The target was an HxlR family transcriptional regulator from Flavobacteriaceae.

Target sequence: MSLIGTKWKPLILFHLLEGGLRSGVLQKKILGISNKMFTQTVRELEKDGLITRTVFPVVPPKVEYRLSPRGKSLEAILRSLDKWGLEDCKK

Starting binder, a nanobody numbered sequentially along its chain: QVQLVESGGGLVRTGGSLRLSCAASGSISSLNQIKWYRQAPGLQREWIATIYSEGEVEYASSVEGRFTGSRENEETVYLYLNNLEPEDTAVYYCEVLDDYDDELYWGQGTQVTVSS

Backbone model:
């Protein structure tokens, strides 16, 4: 089934408003998201041009996500959704 | 476990400048990301800047153009505060991501007070 009513995309975007986050940290901030759903959602956001992915050449490799300029343009919408209760939809 | 010490705060007049530092110690082997936040009395914590491992800094719009972050080394970063205004009065905190356990650590904060 499609992700009708899913909150994952806006939640990920919201948490990136304070700068980029390592993938593990970002996922921890989204309570209830599975590894598979997290990976699928960030892949979709990247394809949508809303986030960028950086792989750091360290051992072990680290992955970081940031809002793209287009993703940053959604800040007002994302903050309005937060006031409306986006955070309360977790868990 | 990471221990963090912010320093460099103080009293300064409007238009003045300060340099804050965040020194990490303990078990950190590498600093991939450091964030600066501030909290004024009675207000929520406000994100100010993210300093990435490559030296790039991303700023909140409220401070862009006035504040400059830089990385000194793997254990120390700076935040240069220029053209300070009374609204910048707050306790400033650094937050460090520990690369080994993906845990976030905070320091005790350093007070910045800007007088008119």

Nothing was tested in the laboratory, and all structures and effects on binding are computed predictions.

## Variant 1: positions 97 and 102

With Leu97Ile and Asp102Met, both in CDR3, predicted binding fell relative to the starting design, which remained the reference. Leu97 had rested against target Arg22 and Val25, while Asp102 only grazed these and Lys28. The variant could not be placed reliably on the target, so its contacts were unknown.

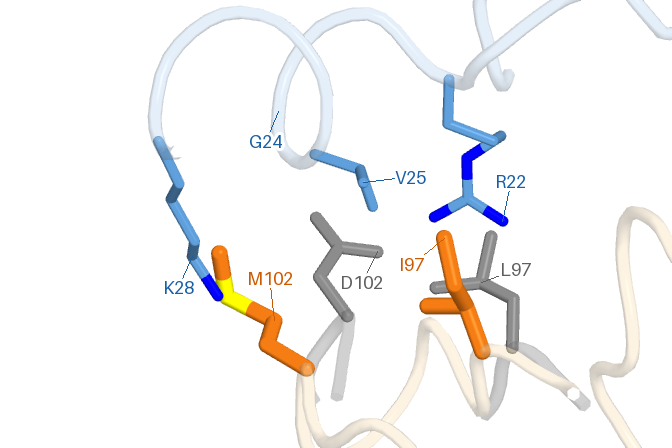
Leu97Ile and Asp102Met overlaid on the earlier pose, with old side chains gray, new ones orange, and target Arg22, Gly24, Val25 and Lys28 blue. In every panel, a dashed line is a polar contact in that particular model; the text goes by what most predictions agree on, which may be fewer bonds.

## Variant 2: positions 97 and 102

The predicted effect of Leu97Ile with Asp102Leu was strongly detrimental. Again no dependable binding mode emerged. Both variants had moved the branch of residue 97 nearer the backbone and removed a negative charge near target Arg22 and Lys28; either could have contributed.

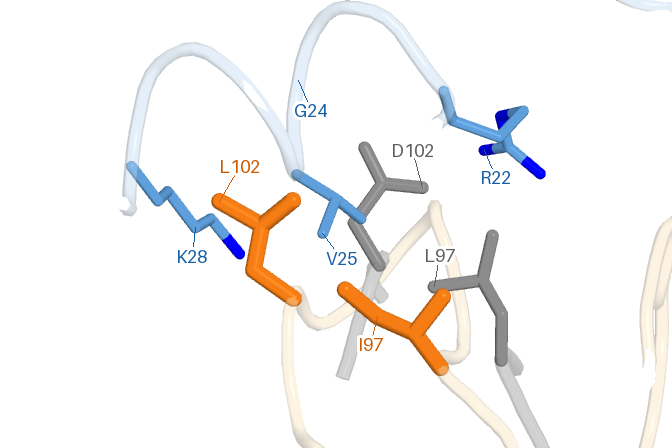
Leu97Ile and Asp102Leu overlaid on the earlier pose, beside target Arg22, Gly24, Val25 and Lys28.

## Variant 3: positions 32 and 35

After Asn32Glu and Lys35Ser in CDR1, predicted affinity was reduced. Asn32 had made no consistent contact, but Lys35 had hydrogen-bonded to the backbone of target Glu18 and Gly20. Serine was probably too short to do so, although the variant's placement was too uncertain to confirm this.

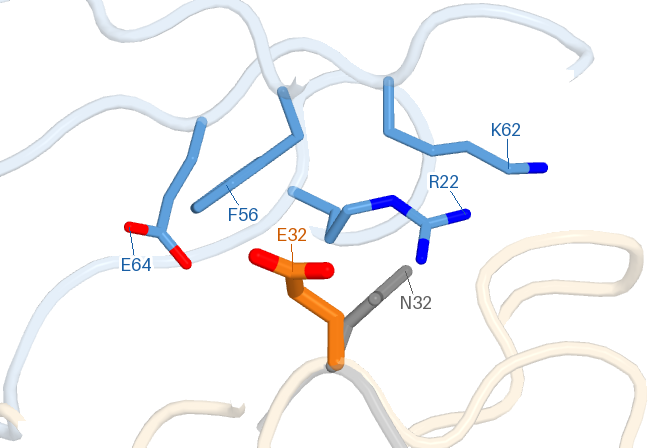
Asn32Glu overlaid on the earlier pose, near target Arg22, Phe56, Lys62 and Glu64.

## Variant 4: positions 52 and 97

Tyr52Phe in CDR2, together with Leu97Met, loosened the binder's modelled grip. Tyr52 had lain against target Gly20 and Arg66 and hydrogen-bonded to the Gly20 backbone. Phenylalanine lacks its hydroxyl, and methionine is more flexible than the leucine beside target Arg22 and Val25. Neither explanation could be checked, as the complex was poorly defined.

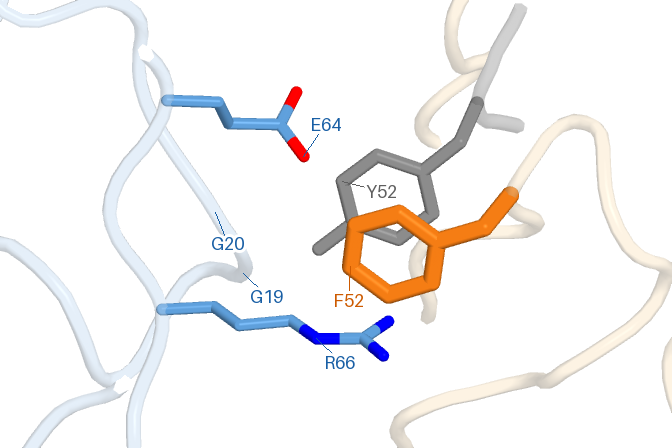
Tyr52Phe beside target Gly19, Gly20, Glu64 and Arg66.

## Variant 5: positions 29 and 58

Ser29Asp in CDR1 and Glu58Asp in CDR2 were jointly predicted to enhance affinity, and this variant became the reference. Where serine had lacked a stable partner, Asp29 formed a salt bridge with target Lys62. The shorter Asp58 preserved the bridge to target Lys72. Binder Leu31, Tyr52 and Asp99 also gained packing against target Val58, Gly19 and Arg22, respectively. The added charge pair was a plausible cause, though it was not tested alone.

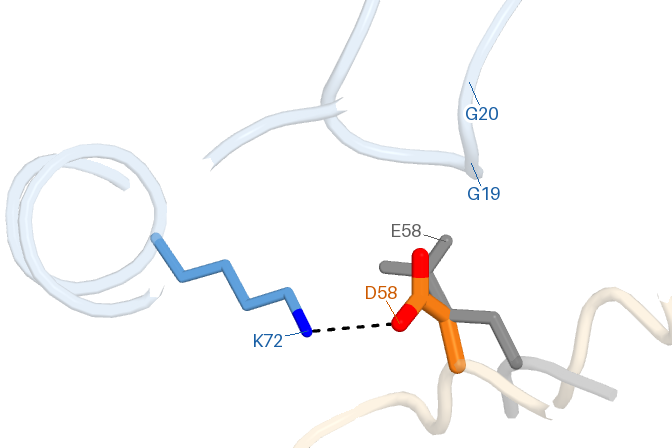
Glu58Asp with target Gly19, Gly20 and Lys72.

## Variant 6: positions 52 and 102

Introduced into the reference, Tyr52Val and Asp102Gly produced a large loss in predicted binding, with no trustworthy pose. Tyr52 had covered target Gly19, Gly20, Glu64 and Arg66, and valine offered neither its broad ring nor its hydroxyl. Asp102 had only brushed target Lys28, but glycine may have made CDR3 more mobile.

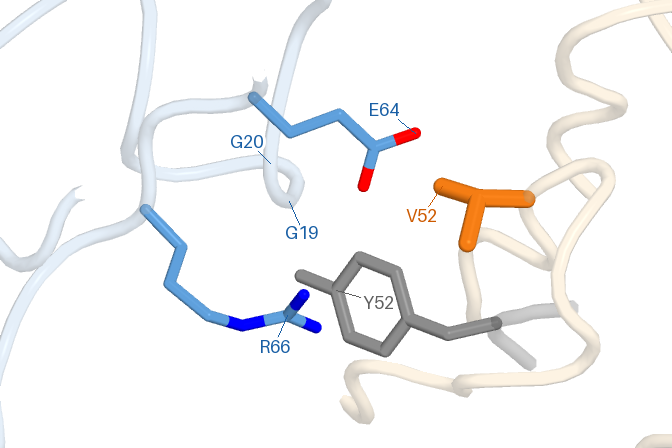
Tyr52Val beside target Gly19, Gly20, Glu64 and Arg66.

## Variant 7: positions 58 and 97

For Asp58Lys with Leu97Ile, computed binding was sharply down, and the binder's position was unresolved. The former replaced the salt-bridge partner of target Lys72 with a like charge, which would be expected to repel it. The latter, altering the side chain against target Val25, had appeared in earlier losses and may have shared responsibility.

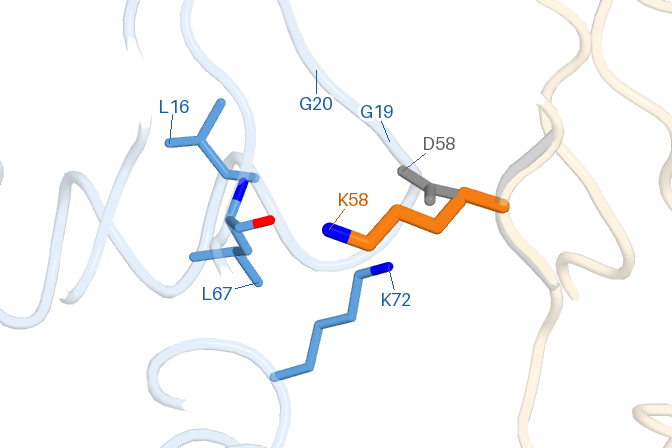
Asp58Lys overlaid on the earlier pose, near target Leu16, Gly19, Gly20, Leu67 and Lys72.

## Variant 8: position 33

The predicted effect of Gln33Ile in CDR1 was favorable, and the change was carried into a new reference. Glutamine had hydrogen-bonded to target Glu64 and the Gly20 backbone. Isoleucine gave up these bonds and packed against Glu64, while binder Leu97 and Asp99 gained packing with target Arg22 and Lys62, respectively. Hydrogen bonds must repay the cost of displacing water, and here a nonpolar fit apparently offered more.

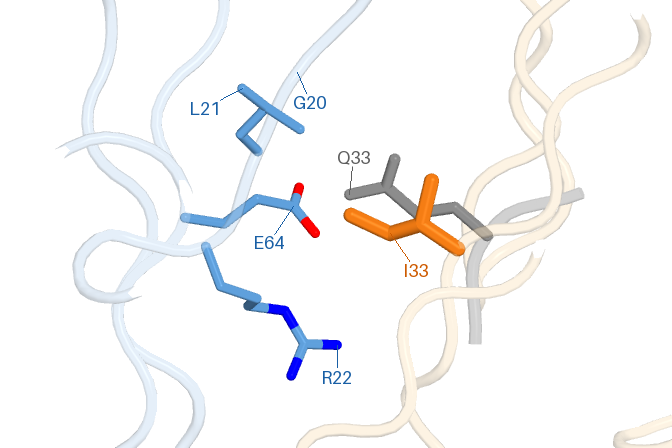
Gln33Ile among target Gly20, Leu21, Arg22 and Glu64.

## Variant 9: positions 31 and 97

Predicted affinity improved after Leu31Trp in CDR1 and Leu97Glu, and both entered the reference. Tryptophan kept the backbone hydrogen bond to target Arg22 and extended the packing on Phe56 and Val58 to Pro57, as suits a large ring on a nonpolar patch. Glu97 packed against target Arg22 and Val25 as leucine had, while bringing negative charge to a basic region.

Binder Lys35 gained a hydrogen bond to the target's Gly19 backbone, Asp101 a backbone hydrogen bond to Lys28, and Asp102 packing on Gly24. Binder Asp99 lost its bridge to Arg22 and its packing on Lys62.

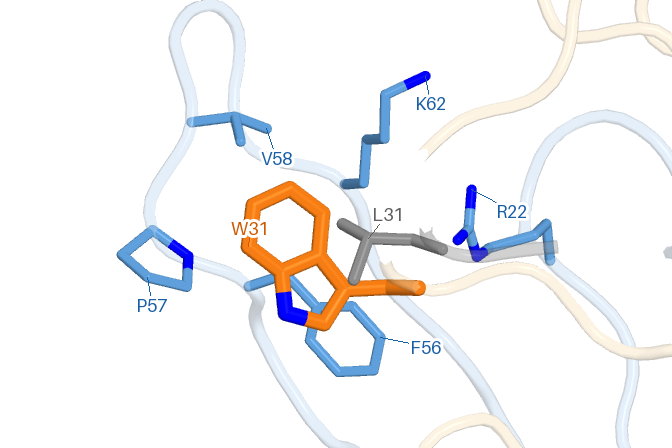
Leu31Trp with target Arg22, Phe56, Pro57, Val58 and Lys62.

## Variant 10: positions 99 and 102

Asp99Arg and Asp102Gly, both in CDR3, greatly loosened the predicted grip and left no credible pose. Asp99 had formed a salt bridge with target Lys62, which arginine would probably repel. Glycine also removed the side chain that had rested on target Gly24 and Lys28.

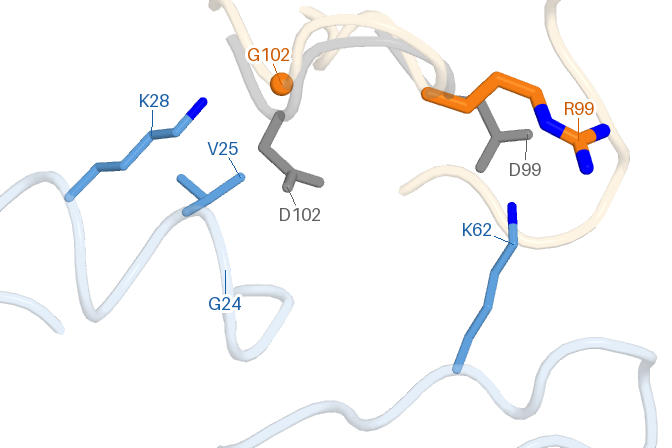
Asp99Arg and Asp102Gly near target Gly24, Val25, Lys28 and Lys62.

## Variant 11: positions 53 and 102

Ser53Ala in CDR2, combined with Asp102Thr, was predicted to reduce affinity markedly. Alanine lost serine's marginal contact with target Phe56. Thr102 still packed on target Gly24 but met Lys28 through a backbone hydrogen bond instead of packing. Binder Lys35 and Asp101 lost their bonds to target Gly19 and Lys28, while Tyr52 gained packing on Glu64. These modest shifts hardly explained so large a decline, though the missing negative charge may have mattered.

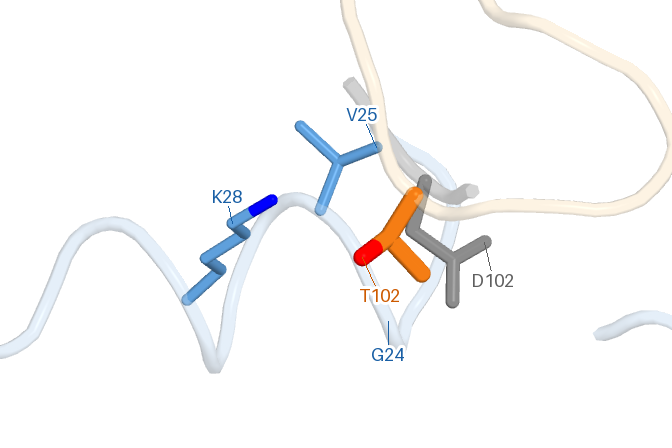
Asp102Thr beside target Gly24, Val25 and Lys28.

## Variant 12: positions 35 and 103

Lys35Tyr with Glu103Asp in CDR3 produced a steep loss in modelled binding, and the complex could not be confidently determined. Lys35 had bonded to the backbone of target Glu18, Gly19 and Gly20, a role poorly suited to a rigid, uncharged ring. Shortening Glu103 may also have strained its salt bridge with target Lys28.

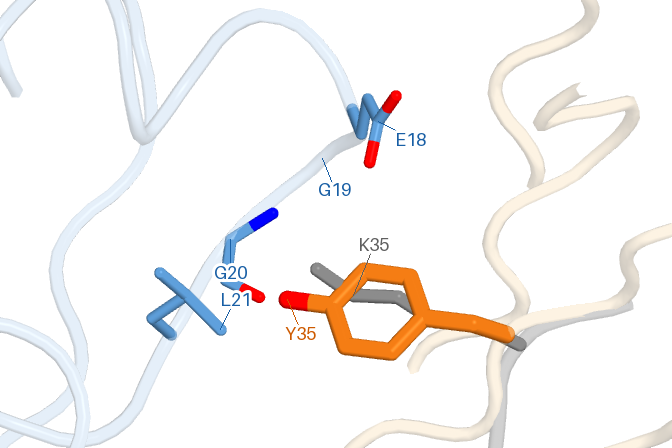
Lys35Tyr overlaid on the earlier pose, at target Glu18, Gly19, Gly20 and Leu21.

## Variant 13: positions 29 and 35

With Asp29Ser and Lys35Arg, predicted binding dropped substantially. The return to serine abolished salt bridges to target Arg22 and Lys62, consistent with a useful role for the aspartate. Arg35 retained the bonds to the target backbone at Glu18 and Gly20 and packed on Leu21, but missed Gly19. Its flat guanidinium may have fitted this loop less well than lysine's compact amine.

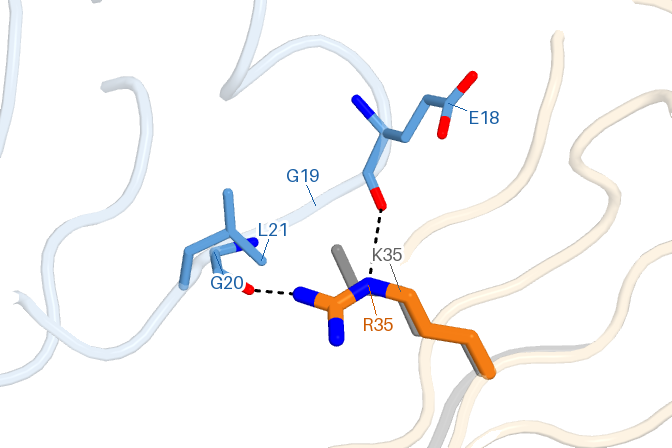
Lys35Arg with target Glu18, Gly19, Gly20 and Leu21.

## Variant 14: positions 56 and 97

The computed effect of Glu56Asp in CDR2 with Glu97Leu was detrimental. Asp56 kept the salt bridge to target Arg66, whereas Leu97 touched Val25 but no longer Arg22. The contacts that binder Lys35, Asp101 and Asp102 had gained in variant 9 disappeared, although Asp99 recovered its bridge to target Arg22 and Tyr52 packed on Glu64. This suggested, without isolating it, that Glu97 helped seat the binder.

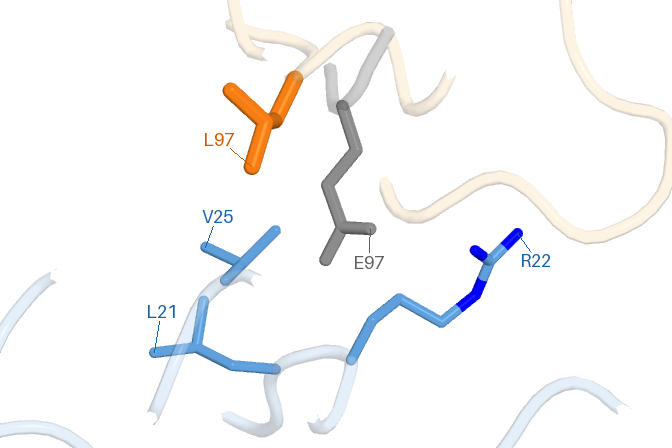
Glu97Leu beside target Leu21, Arg22 and Val25.

## Variant 15: positions 35 and 101

Predicted affinity was much reduced after Lys35Thr and Asp101Tyr in CDR3, and no reliable pose was obtained. Threonine, like serine earlier, probably could not reach the target backbone from Glu18 to Gly20. Asp101 had made a backbone hydrogen bond with target Lys28, and tyrosine removed a negative charge from that neighborhood.

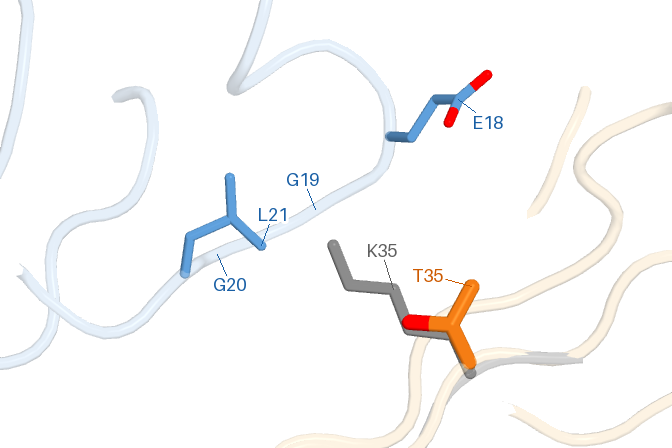
Lys35Thr overlaid on the earlier pose, at target Glu18, Gly19, Gly20 and Leu21.

## Variant 16: position 104

Leu104Pro in CDR3 left the modelled grip about as it was, and the change was not retained. Proline gave up leucine's packing on target Val25. Binder Glu97 exchanged packing on target Arg22 for a salt bridge with Lys29, and Tyr52 and Asp99 gained packing on Glu64 and Arg22, while Lys35 and Asp102 lost contact with Gly19 and Gly24. Gains and losses apparently balanced.

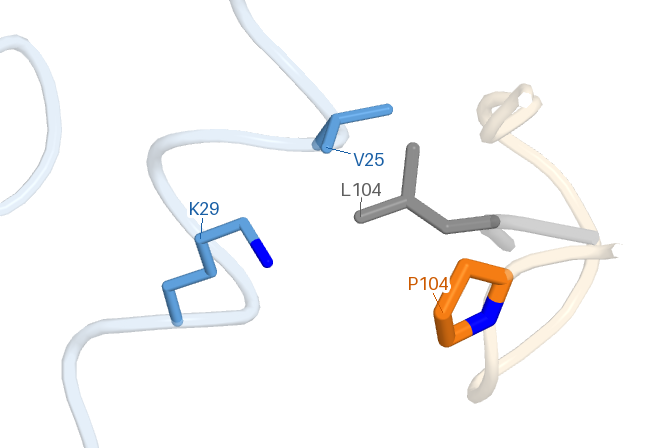
Leu104Pro near target Val25 and Lys29.

## Variant 17: positions 102 and 104

Asp102Phe with Leu104Pro was predicted to be strongly affinity-reducing. Whereas aspartate had packed on target Gly24 and Lys28, phenylalanine scarcely reached Lys28. Pro104 again lost target Val25, and binder Glu97 again shifted from target Arg22 to Lys29. Since proline alone had been neutral, the decline pointed to Asp102Phe, at least in this background, probably through lost fit and charge.

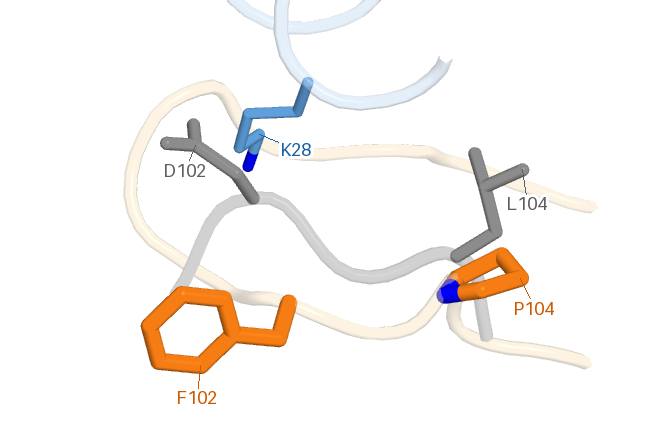
Asp102Phe and Leu104Pro near target Lys28, with the earlier binder overlaid on the new pose.

## Variant 18: position 50

Introduced alone, Thr50Tyr in CDR2 produced a large loss in predicted binding. Threonine had hydrogen-bonded to the backbone of target Glu18 and lain against Gly19. So close an approach probably left no room for an aromatic ring, though the variant's pose was too uncertain to establish a clash.

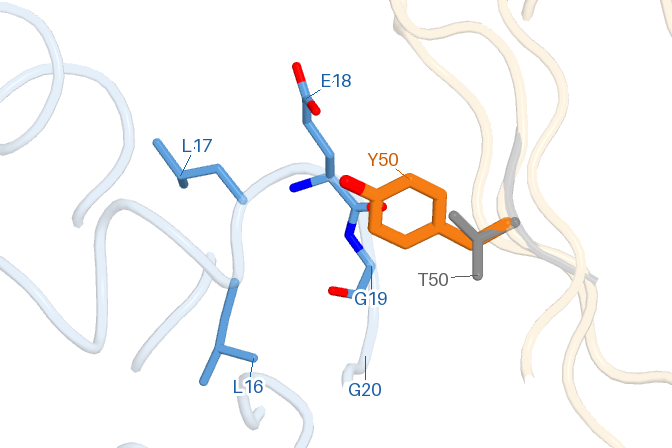
Thr50Tyr overlaid on the earlier pose, beside target Leu16, Leu17, Glu18, Gly19 and Gly20.

## Variant 19: position 29

For Asp29Glu, predicted binding was down. Aspartate had bridged target Arg22 and Lys62 and packed on the latter; glutamate kept only the Lys62 bridge. Binder Glu97 and Asp99 formed bridges to Arg22 instead, and Lys35 lost its bond to target Gly19. With charge conserved, side-chain length appeared to matter.

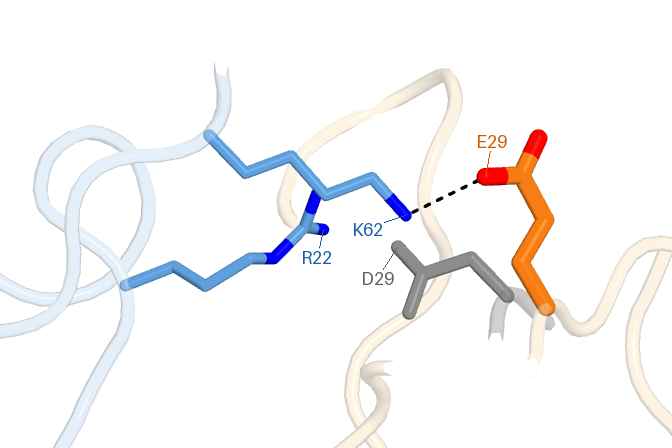
Asp29Glu with target Arg22 and Lys62.

## What the predictions favored

The best design was variant 9, carrying Ser29Asp, Leu31Trp, Gln33Ile, Glu58Asp and Leu97Glu. It had a confidently modelled interface and was predicted to bind far better than the starting nanobody.

Final sequence: QVQLVESGGGLVRTGGSLRLSCAASGSIDSWNIIKWYRQAPGLQREWIATIYSEGEVDYASSVEGRFTGSRENEETVYLYLNNLEPEDTAVYYCEVEDDYDDELYWGQGTQVTVSS

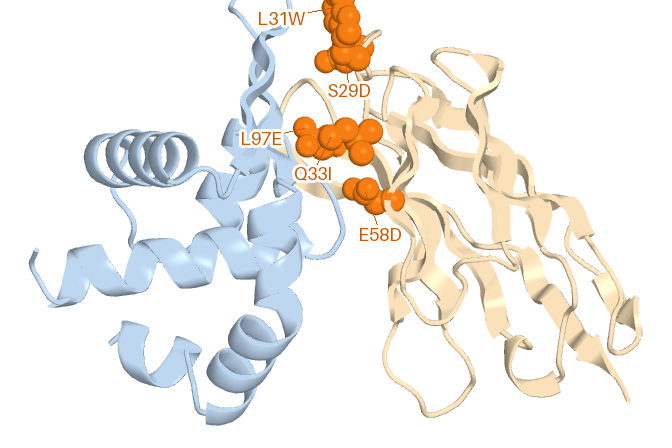
The final complex, with the target pale blue, the binder pale orange and side chains differing from the start as orange spheres.

The predictions favored a binder that read the backbone of the target loop from Glu18 to Gly20, using Lys35, a small Thr50 and Tyr52. Framework Tyr37 and Trp47, never varied, also held target Glu18. Nonpolar side chains were favored nearby, with Ile33 against target Leu21 and Glu64, and Trp31 over Phe56, Pro57 and Val58.

The target's basic residues called for acidic partners: binder Asp29 for Arg22 and Lys62, Asp99 for Lys62, Glu54 and Glu56 for Arg66, Asp58 for Lys72, and Glu103 for Lys28. Binder Glu97 packed beside target Arg22 and Asp102 beside Lys28, whereas Leu104 appeared dispensable.

The clearest changes to avoid were tyrosine at binder position 50, glutamate at 29 and phenylalanine at 102. Replacing Lys35 or Tyr52, placing isoleucine at 97, reversing the charge at 58 or 99, and other replacements of Asp102 were also disfavored, although that evidence came only from paired changes.